The target is a YCII-related domain-containing protein from Cyanobacteriota.

Target sequence: MPWFVKIEKGIVDKTTFDRYVSAHKDYVRDLISQGRAAKTGYWAERGGGMLLFQADSLEEAQAIIARDPLIENGCVEYELHEWRIVVE

Starting minibinder sequence: GVSEAEVERLRKLFQAGGVTREELEQGRRAAFDSDNASLLYHTAKQAIELGDPELAIELADHTLELYRDDRENNAYQAAQRMKRKALAQ

The predicted pose of the binder on its target:
Amino acid sequence: MPWFVKIEKGIVDKTTFDRYVSAHKDYVRDLISQGRAAKTGYWAERGGGMLLFQADSLEEAQAIIARDPLIENGCVEYELHEWRIVVE
Amino acid sequence: GVSEAEVERLRKLFQAGGVTREELEQGRRAAFDSDNASLLYHTAKQAIELGDPELAIELADHTLELYRDDRENNAYQAAQRMKRKALAQ
């Protein structure tokens, strides 16, 4: 199953962003329960982060991230890429 | 002004992209009326895509003013990035 990475930066104030953090965590836990090997995190020193997950196609990956509460509620700008692993 | 429901409708529309010039004018008015950071950002992005970098600068500058006392705020930093993008057009 292909890997995808969503690289994101916040575009709203902290109060607005924090409103959806718990929902985002629950959403990622649900992706994990679906067998997508999802991980979500943020950079140590920057106002952004990354969601890593598996999906069968770019179309499916786009549908998956469209349901992310941070995206649904307009909290981030993002790039979505298929990640092809060269060395493991 | 513009209702919360209409702001949310426009925010989603502009986040999805591909808006018309008529929709851009609706987004411009709603963004300035609501001070919604996400709508301001996405309207500015659509303004660049439709060839109006001056509007994008106006929208970014509005956000910079809203958050001028909290420059570590993600909204402020996003507006700075948007303004740099618009100026490079």

Every structure and every verdict on binding here comes from computation, not from experiment.

What happens with Y41Q, which replaces a tyrosine in the binder's helix 3 that rests against the target's I11 and E77?

Prediction: Computed binding goes down sharply, and the variant cannot be placed on the target with confidence. Glutamine probably cannot supply the broad, flat surface that the ring lays against I11. The starting design remains the current lead.

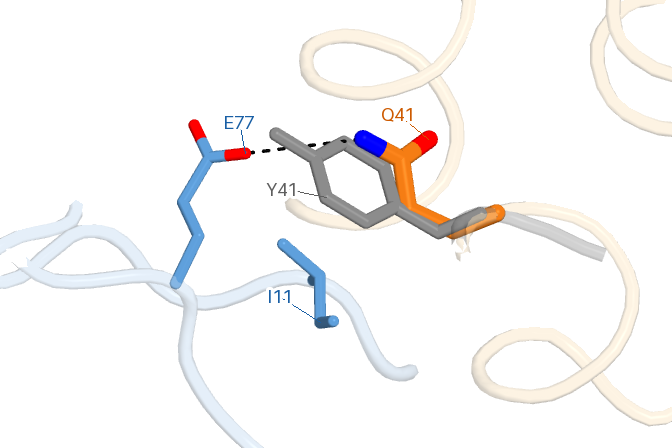
Y41Q beside target I11 and E77, with the old side chain in gray, the new one in orange and the target's residues in blue. Each close-up shows one of several predicted models, with close polar atoms joined by dashes; the discussion ignores those that don't recur across predictions.

How does N74E+A75Y+R81W fare? In helix 5, the binder's N74 touches target G10, A75 touches target V12, and R81 lies against the target's similarly charged K9.

Prediction: The variant is far inferior by the score, and no reliable binding arrangement emerges. Bulky rings may crowd this face of the helix, outweighing any relief of charge repulsion, but the three mutations cannot be judged separately.

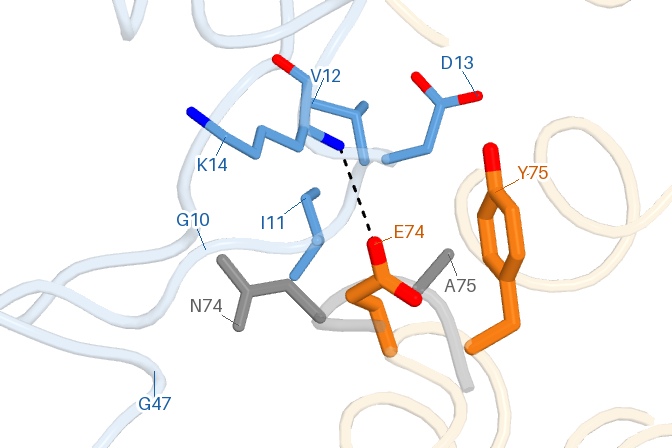
N74E and A75Y, with the target's G10 through K14 and G47.

What does E8W+K45H+R81E do? The binder's E8 (helix 1) and K45 (helix 3) have no lasting contact with the target, while R81 sits against target K9.

Prediction: It underperforms the current lead in silico. W8 meets the target's E72 and N73, E81 forms a salt bridge with target K9, and binder R11 gains contact with target G74, while H45 stays unengaged. These contacts look favorable and do not explain the loss.

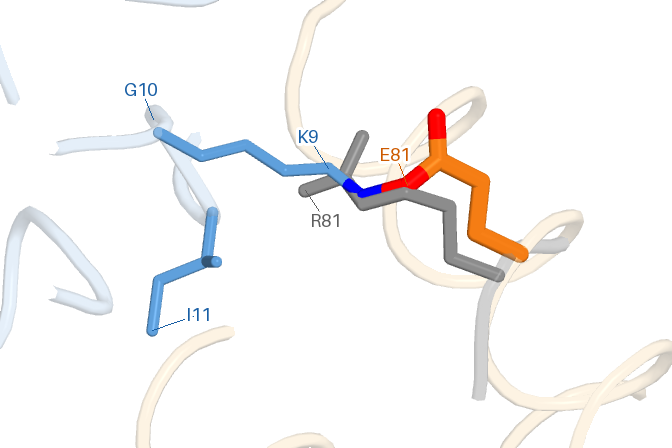
R81E near the target's K9, G10 and I11.

Suppose the binder carries E8F+A37I+S38N: what follows? E8 has no regular partner, but in helix 3, A37 touches target V12, and S38 nestles against target G74 and hydrogen-bonds to its backbone.

Prediction: Predicted binding is much weaker. F8 finds no partner, I37 still touches V12, and N38 hydrogen-bonds to the backbone of target N73 and G74. Binder K12 gains a hydrogen bond to the backbone of target E72, but Y41 loses contact with target E77. Larger residues at 37 and 38 may nudge helix 3 out of its close fit, though neither is tested alone.

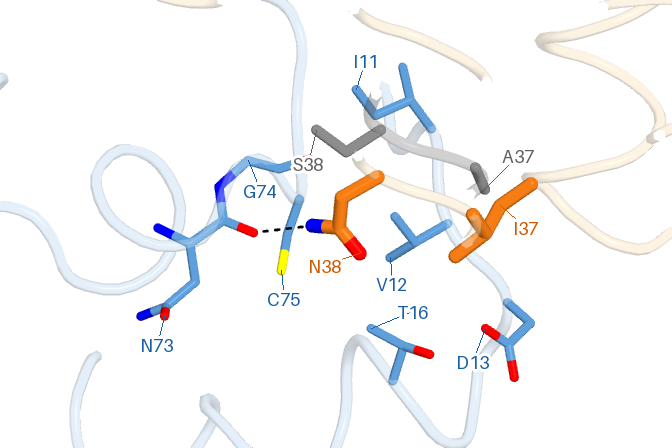
S38N and A37I, with target residues including V12, N73 and G74.

What about N73L, at a binder loop asparagine that leans on the target's D13?

Prediction: Computed binding drops steeply. L73 makes no sustained contact with the target. A likely reason is that the charged D13 suits a compact polar neighbor better than a hydrocarbon side chain.

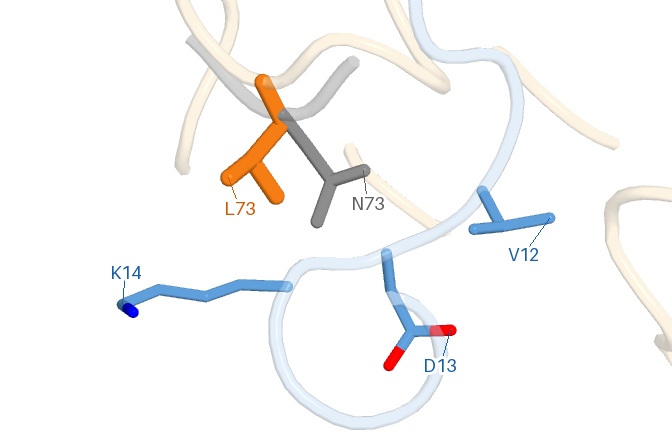
N73L beside the target's V12, D13 and K14.

Where does A37V+Y41G+N73G leave the design? The binder's A37 contacts target V12, Y41 contacts target I11 and E77, and N73 contacts target D13.

Prediction: It underperforms by a wide margin in silico, with no trustworthy placement on the target. Glycine removes the side chains at 41 and 73 and may loosen the backbone. The result agrees with the single mutations at those positions, while the effect of valine stays unresolved.

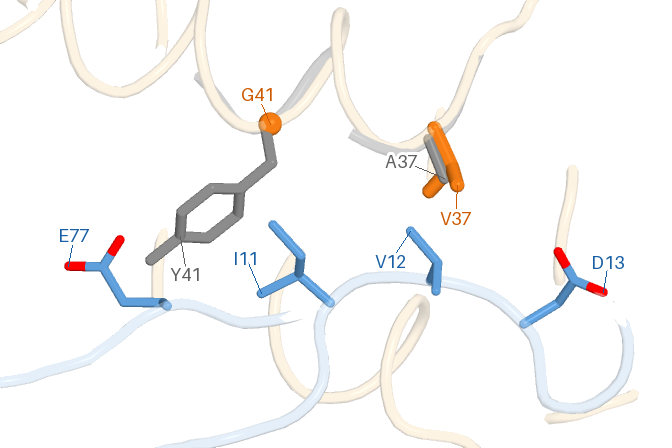
Y41G and A37V, laid onto the earlier design's pose, with target I11, V12, D13 and E77.

How does the interface respond to Y41F+N73S+Q77E? The binder's Y41 lies on target I11 and E77, and its N73 on target D13, whereas its Q77, in helix 5, has no consistent partner.

Prediction: Predicted binding is stronger, and this variant becomes the current lead, with all three mutations carried forward. F41 keeps the tyrosine's contacts, so the hydroxyl seems dispensable, and S73 only grazes target V12 and D13. The binder's new E77 forms a salt bridge with target R46, which also gains a hydrogen bond to the backbone of binder E72. Engaging R46 is a plausible source of the gain, but this variant alone cannot assign the credit.

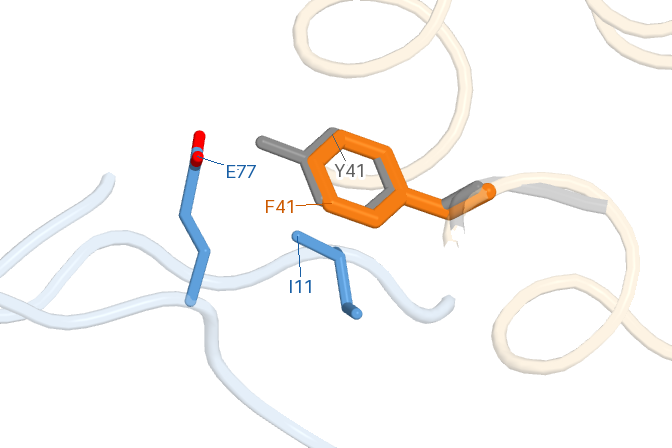
Y41F with the target's I11 and E77.

What comes of F41M, which puts a flexible hydrophobic chain where the binder's ring meets target I11 and E77?

Prediction: The variant is greatly inferior to the current lead by the score. M41 reaches I11 but no longer touches target E77. Hydrophobicity alone appears insufficient, and the ring's breadth and rigidity probably matter.

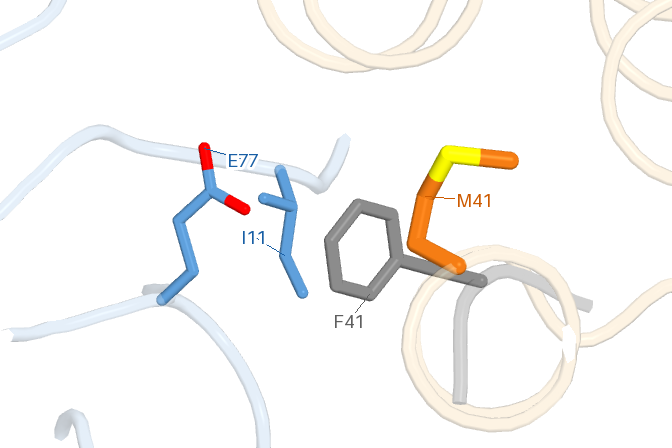
F41M next to target I11 and E77.

And F41R, which swaps that same ring, lying against I11 and the acidic E77 of the target, for a positive side chain?

Prediction: Computed binding goes far down. This happens even though R41 retains contact with I11 and forms a salt bridge with target E77. The ion pair may not repay the cost of stripping water from arginine and giving up the aromatic surface.

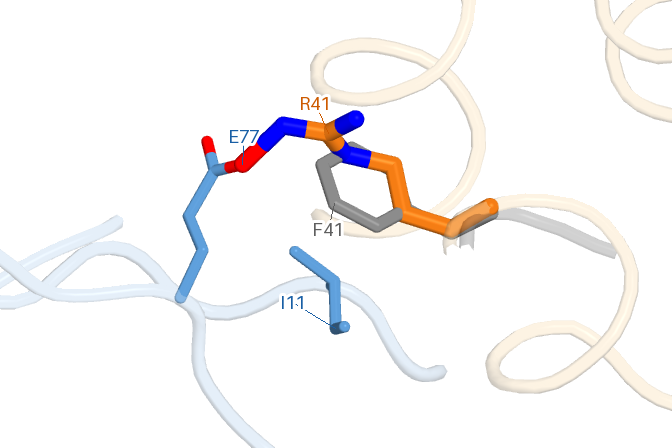
F41R next to target I11 and E77.

What results from F41L+S73I+A75V? In the current lead, F41 spans target I11 and E77, S73 brushes target V12 and D13, and A75 sits against V12.

Prediction: Predicted binding is far weaker, and the binder shifts on the target. L41 keeps only I11, I73 has no stable contact, and V75 lies against D13. Binder H42 now meets I11, and binder E72 meets D13 and hydrogen-bonds to the backbone of target K14. Meanwhile, R11 loses target E72 and N73, and A37 loses V12. The missing ring and the added bulk could each contribute to the displacement.

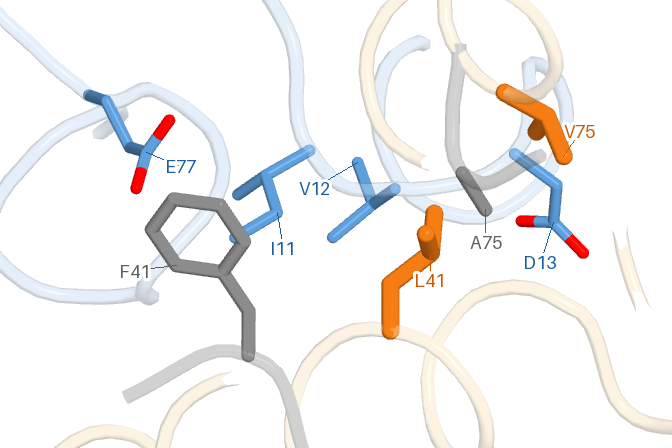
A75V and F41L among the target's I11, V12, D13 and E77.

What is the effect of Q15T? This glutamine in the binder's helix 1 touches target I71 and hydrogen-bonds to its backbone.

Prediction: The variant is inferior by the score. T15 only skims the target's I71 and G74, and the hydrogen bond is gone. Threonine is also polar, but it is probably too short to cross the gap.

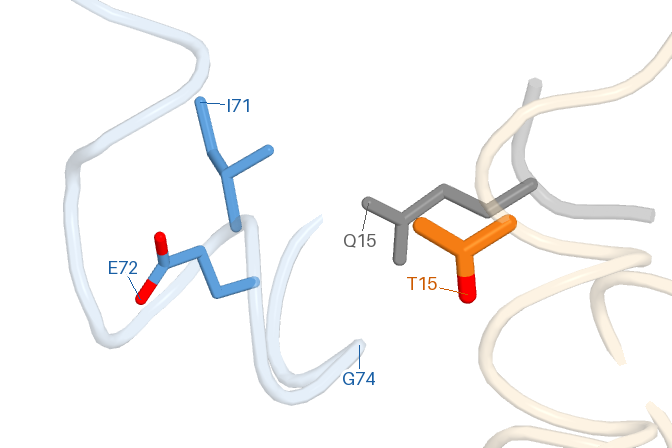
Q15T with target I71, E72 and G74.

What if E77Q returns the binder's E77, now paired with target R46, to glutamine?

Prediction: Computed binding goes down. Q77 loses the salt bridge and holds no other target contact. Because the two side chains are nearly the same size, this single mutation points to the negative charge as useful, and suggests that Q77E contributes to the earlier gain.

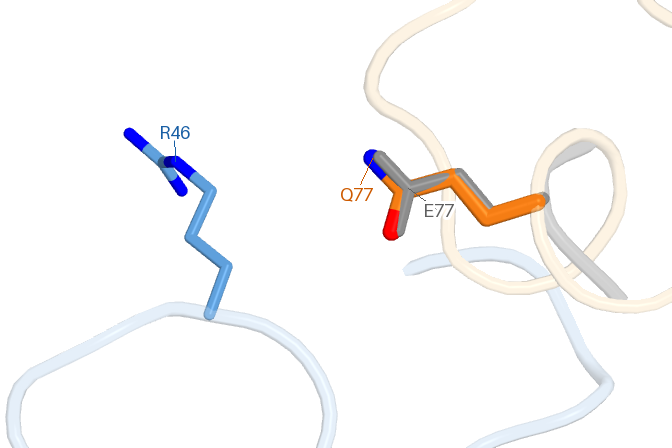
E77Q and the target's R46.

How does A37V+E77T+R81K compare with the current lead? Binder A37 touches target V12, and binder E77 pairs with target R46. Binder R81 lies against target K9 and also forms a salt bridge with the target's own E77.

Prediction: It underperforms in silico. V37 still meets V12, but T77 loses R46, and K81 gives up both packing and salt bridge while staying near the positive K9. A new hydrogen bond from binder Y67, in helix 4, to target D13 apparently does not compensate. The lost ion pairs are a likely cause, though their shares are unknown.

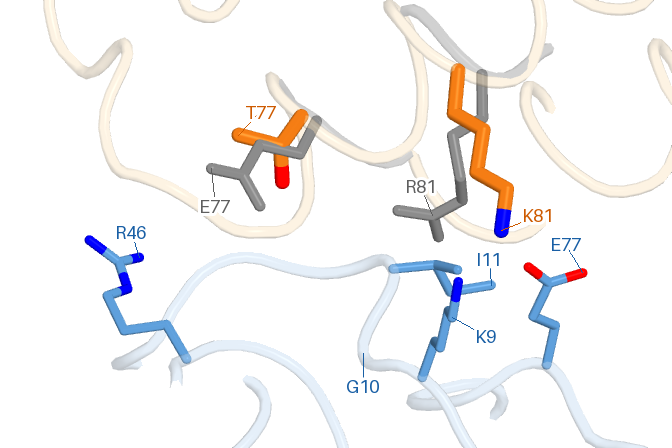
R81K and E77T, with target residues including K9, R46 and E77.

Does anything change with K12H, at a lysine in the binder's helix 1 that only brushes target E72?

Prediction: Predicted binding is essentially unchanged, and the current lead keeps K12. H12 has the same glancing contact, which suggests a peripheral position. The hydrogen bond between the backbone of binder E72 and target R46 disappears without evident cost.

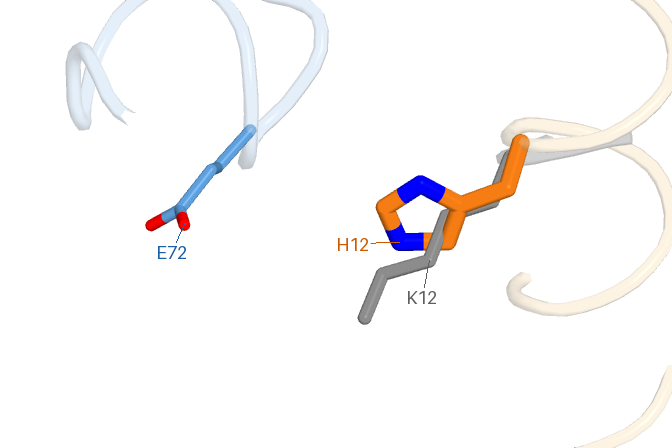
K12H near the target's E72.

What does S73Y bring to the binder's loop, where serine makes faint contact with target V12 and D13?

Prediction: Predicted binding is weaker, so serine stays. Y73 settles against target K14 instead. Together with N73L, this suggests that the loop favors a small polar residue, even when a larger one finds something to touch.

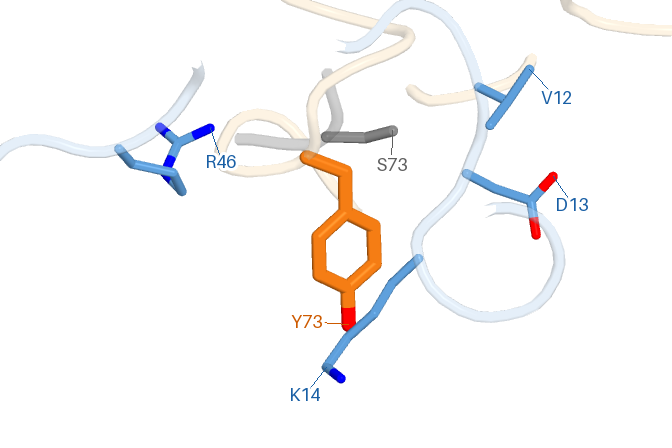
S73Y with target V12, D13, K14 and R46.

What happens with H42F, at a histidine in the binder's helix 3 that scarcely reaches target I11?

Prediction: The variant outperforms the current lead in silico and takes its place. F42 rests against I11 alongside F41. The larger, less polar ring probably covers this hydrophobic side chain more fully than histidine does.

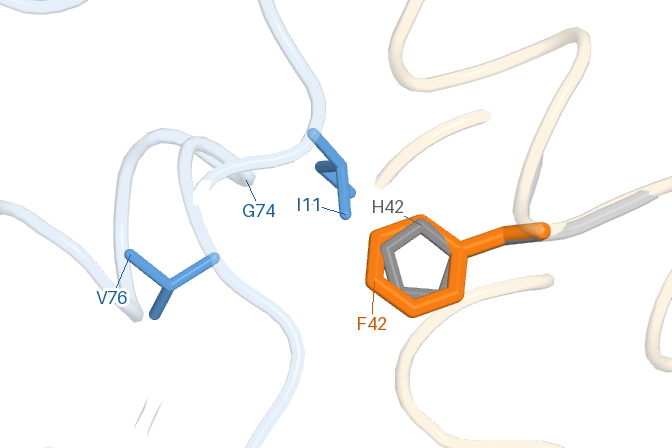
H42F with the target's I11, G74 and V76.

The best design overall carries Y41F+H42F+N73S+Q77E. It is far superior to the starting design by the score, and its interface is predicted with confidence.

Final sequence: GVSEAEVERLRKLFQAGGVTREELEQGRRAAFDSDNASLLFFTAKQAIELGDPELAIELADHTLELYRDDRESNAYEAAQRMKRKALAQ

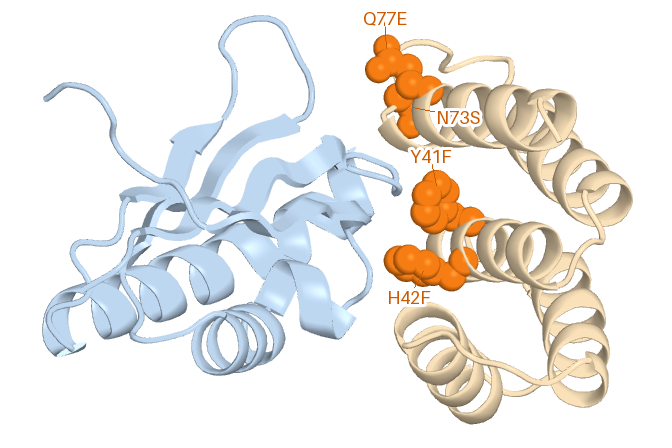
The whole final complex, with the target in pale blue, the binder in pale orange and the side chains that differ from the start as orange spheres.

What, then, does this target want from a binder? The predictions favor aromatic rings around its I11: phenylalanine at binder position 41, which also reaches target E77, and another at 42. Small residues accompany them, with binder A37 and A75 against target V12, A78 against I11, and S38 bonded to the backbone of target G74. The case for keeping 37, 38 and 75 small is tentative, since it rests on combined mutations, and 78 is untested.

Around that center, the predictions favor polar side chains of suitable reach and charge. These are glutamine at binder position 15 for the backbone of target I71, glutamate at 77 for target R46, and a small polar residue at 73 near target D13. The best design also retains R11, bonded to the backbone of target E72, and R81, paired with target E77.

The predictions argue against non-aromatic residues at binder position 41, large side chains at 73, a shortened one at 15 and loss of the charge at 77. They also caution against judging a mutation by a new contact alone, since an added salt bridge or hydrogen bond can accompany weaker computed binding.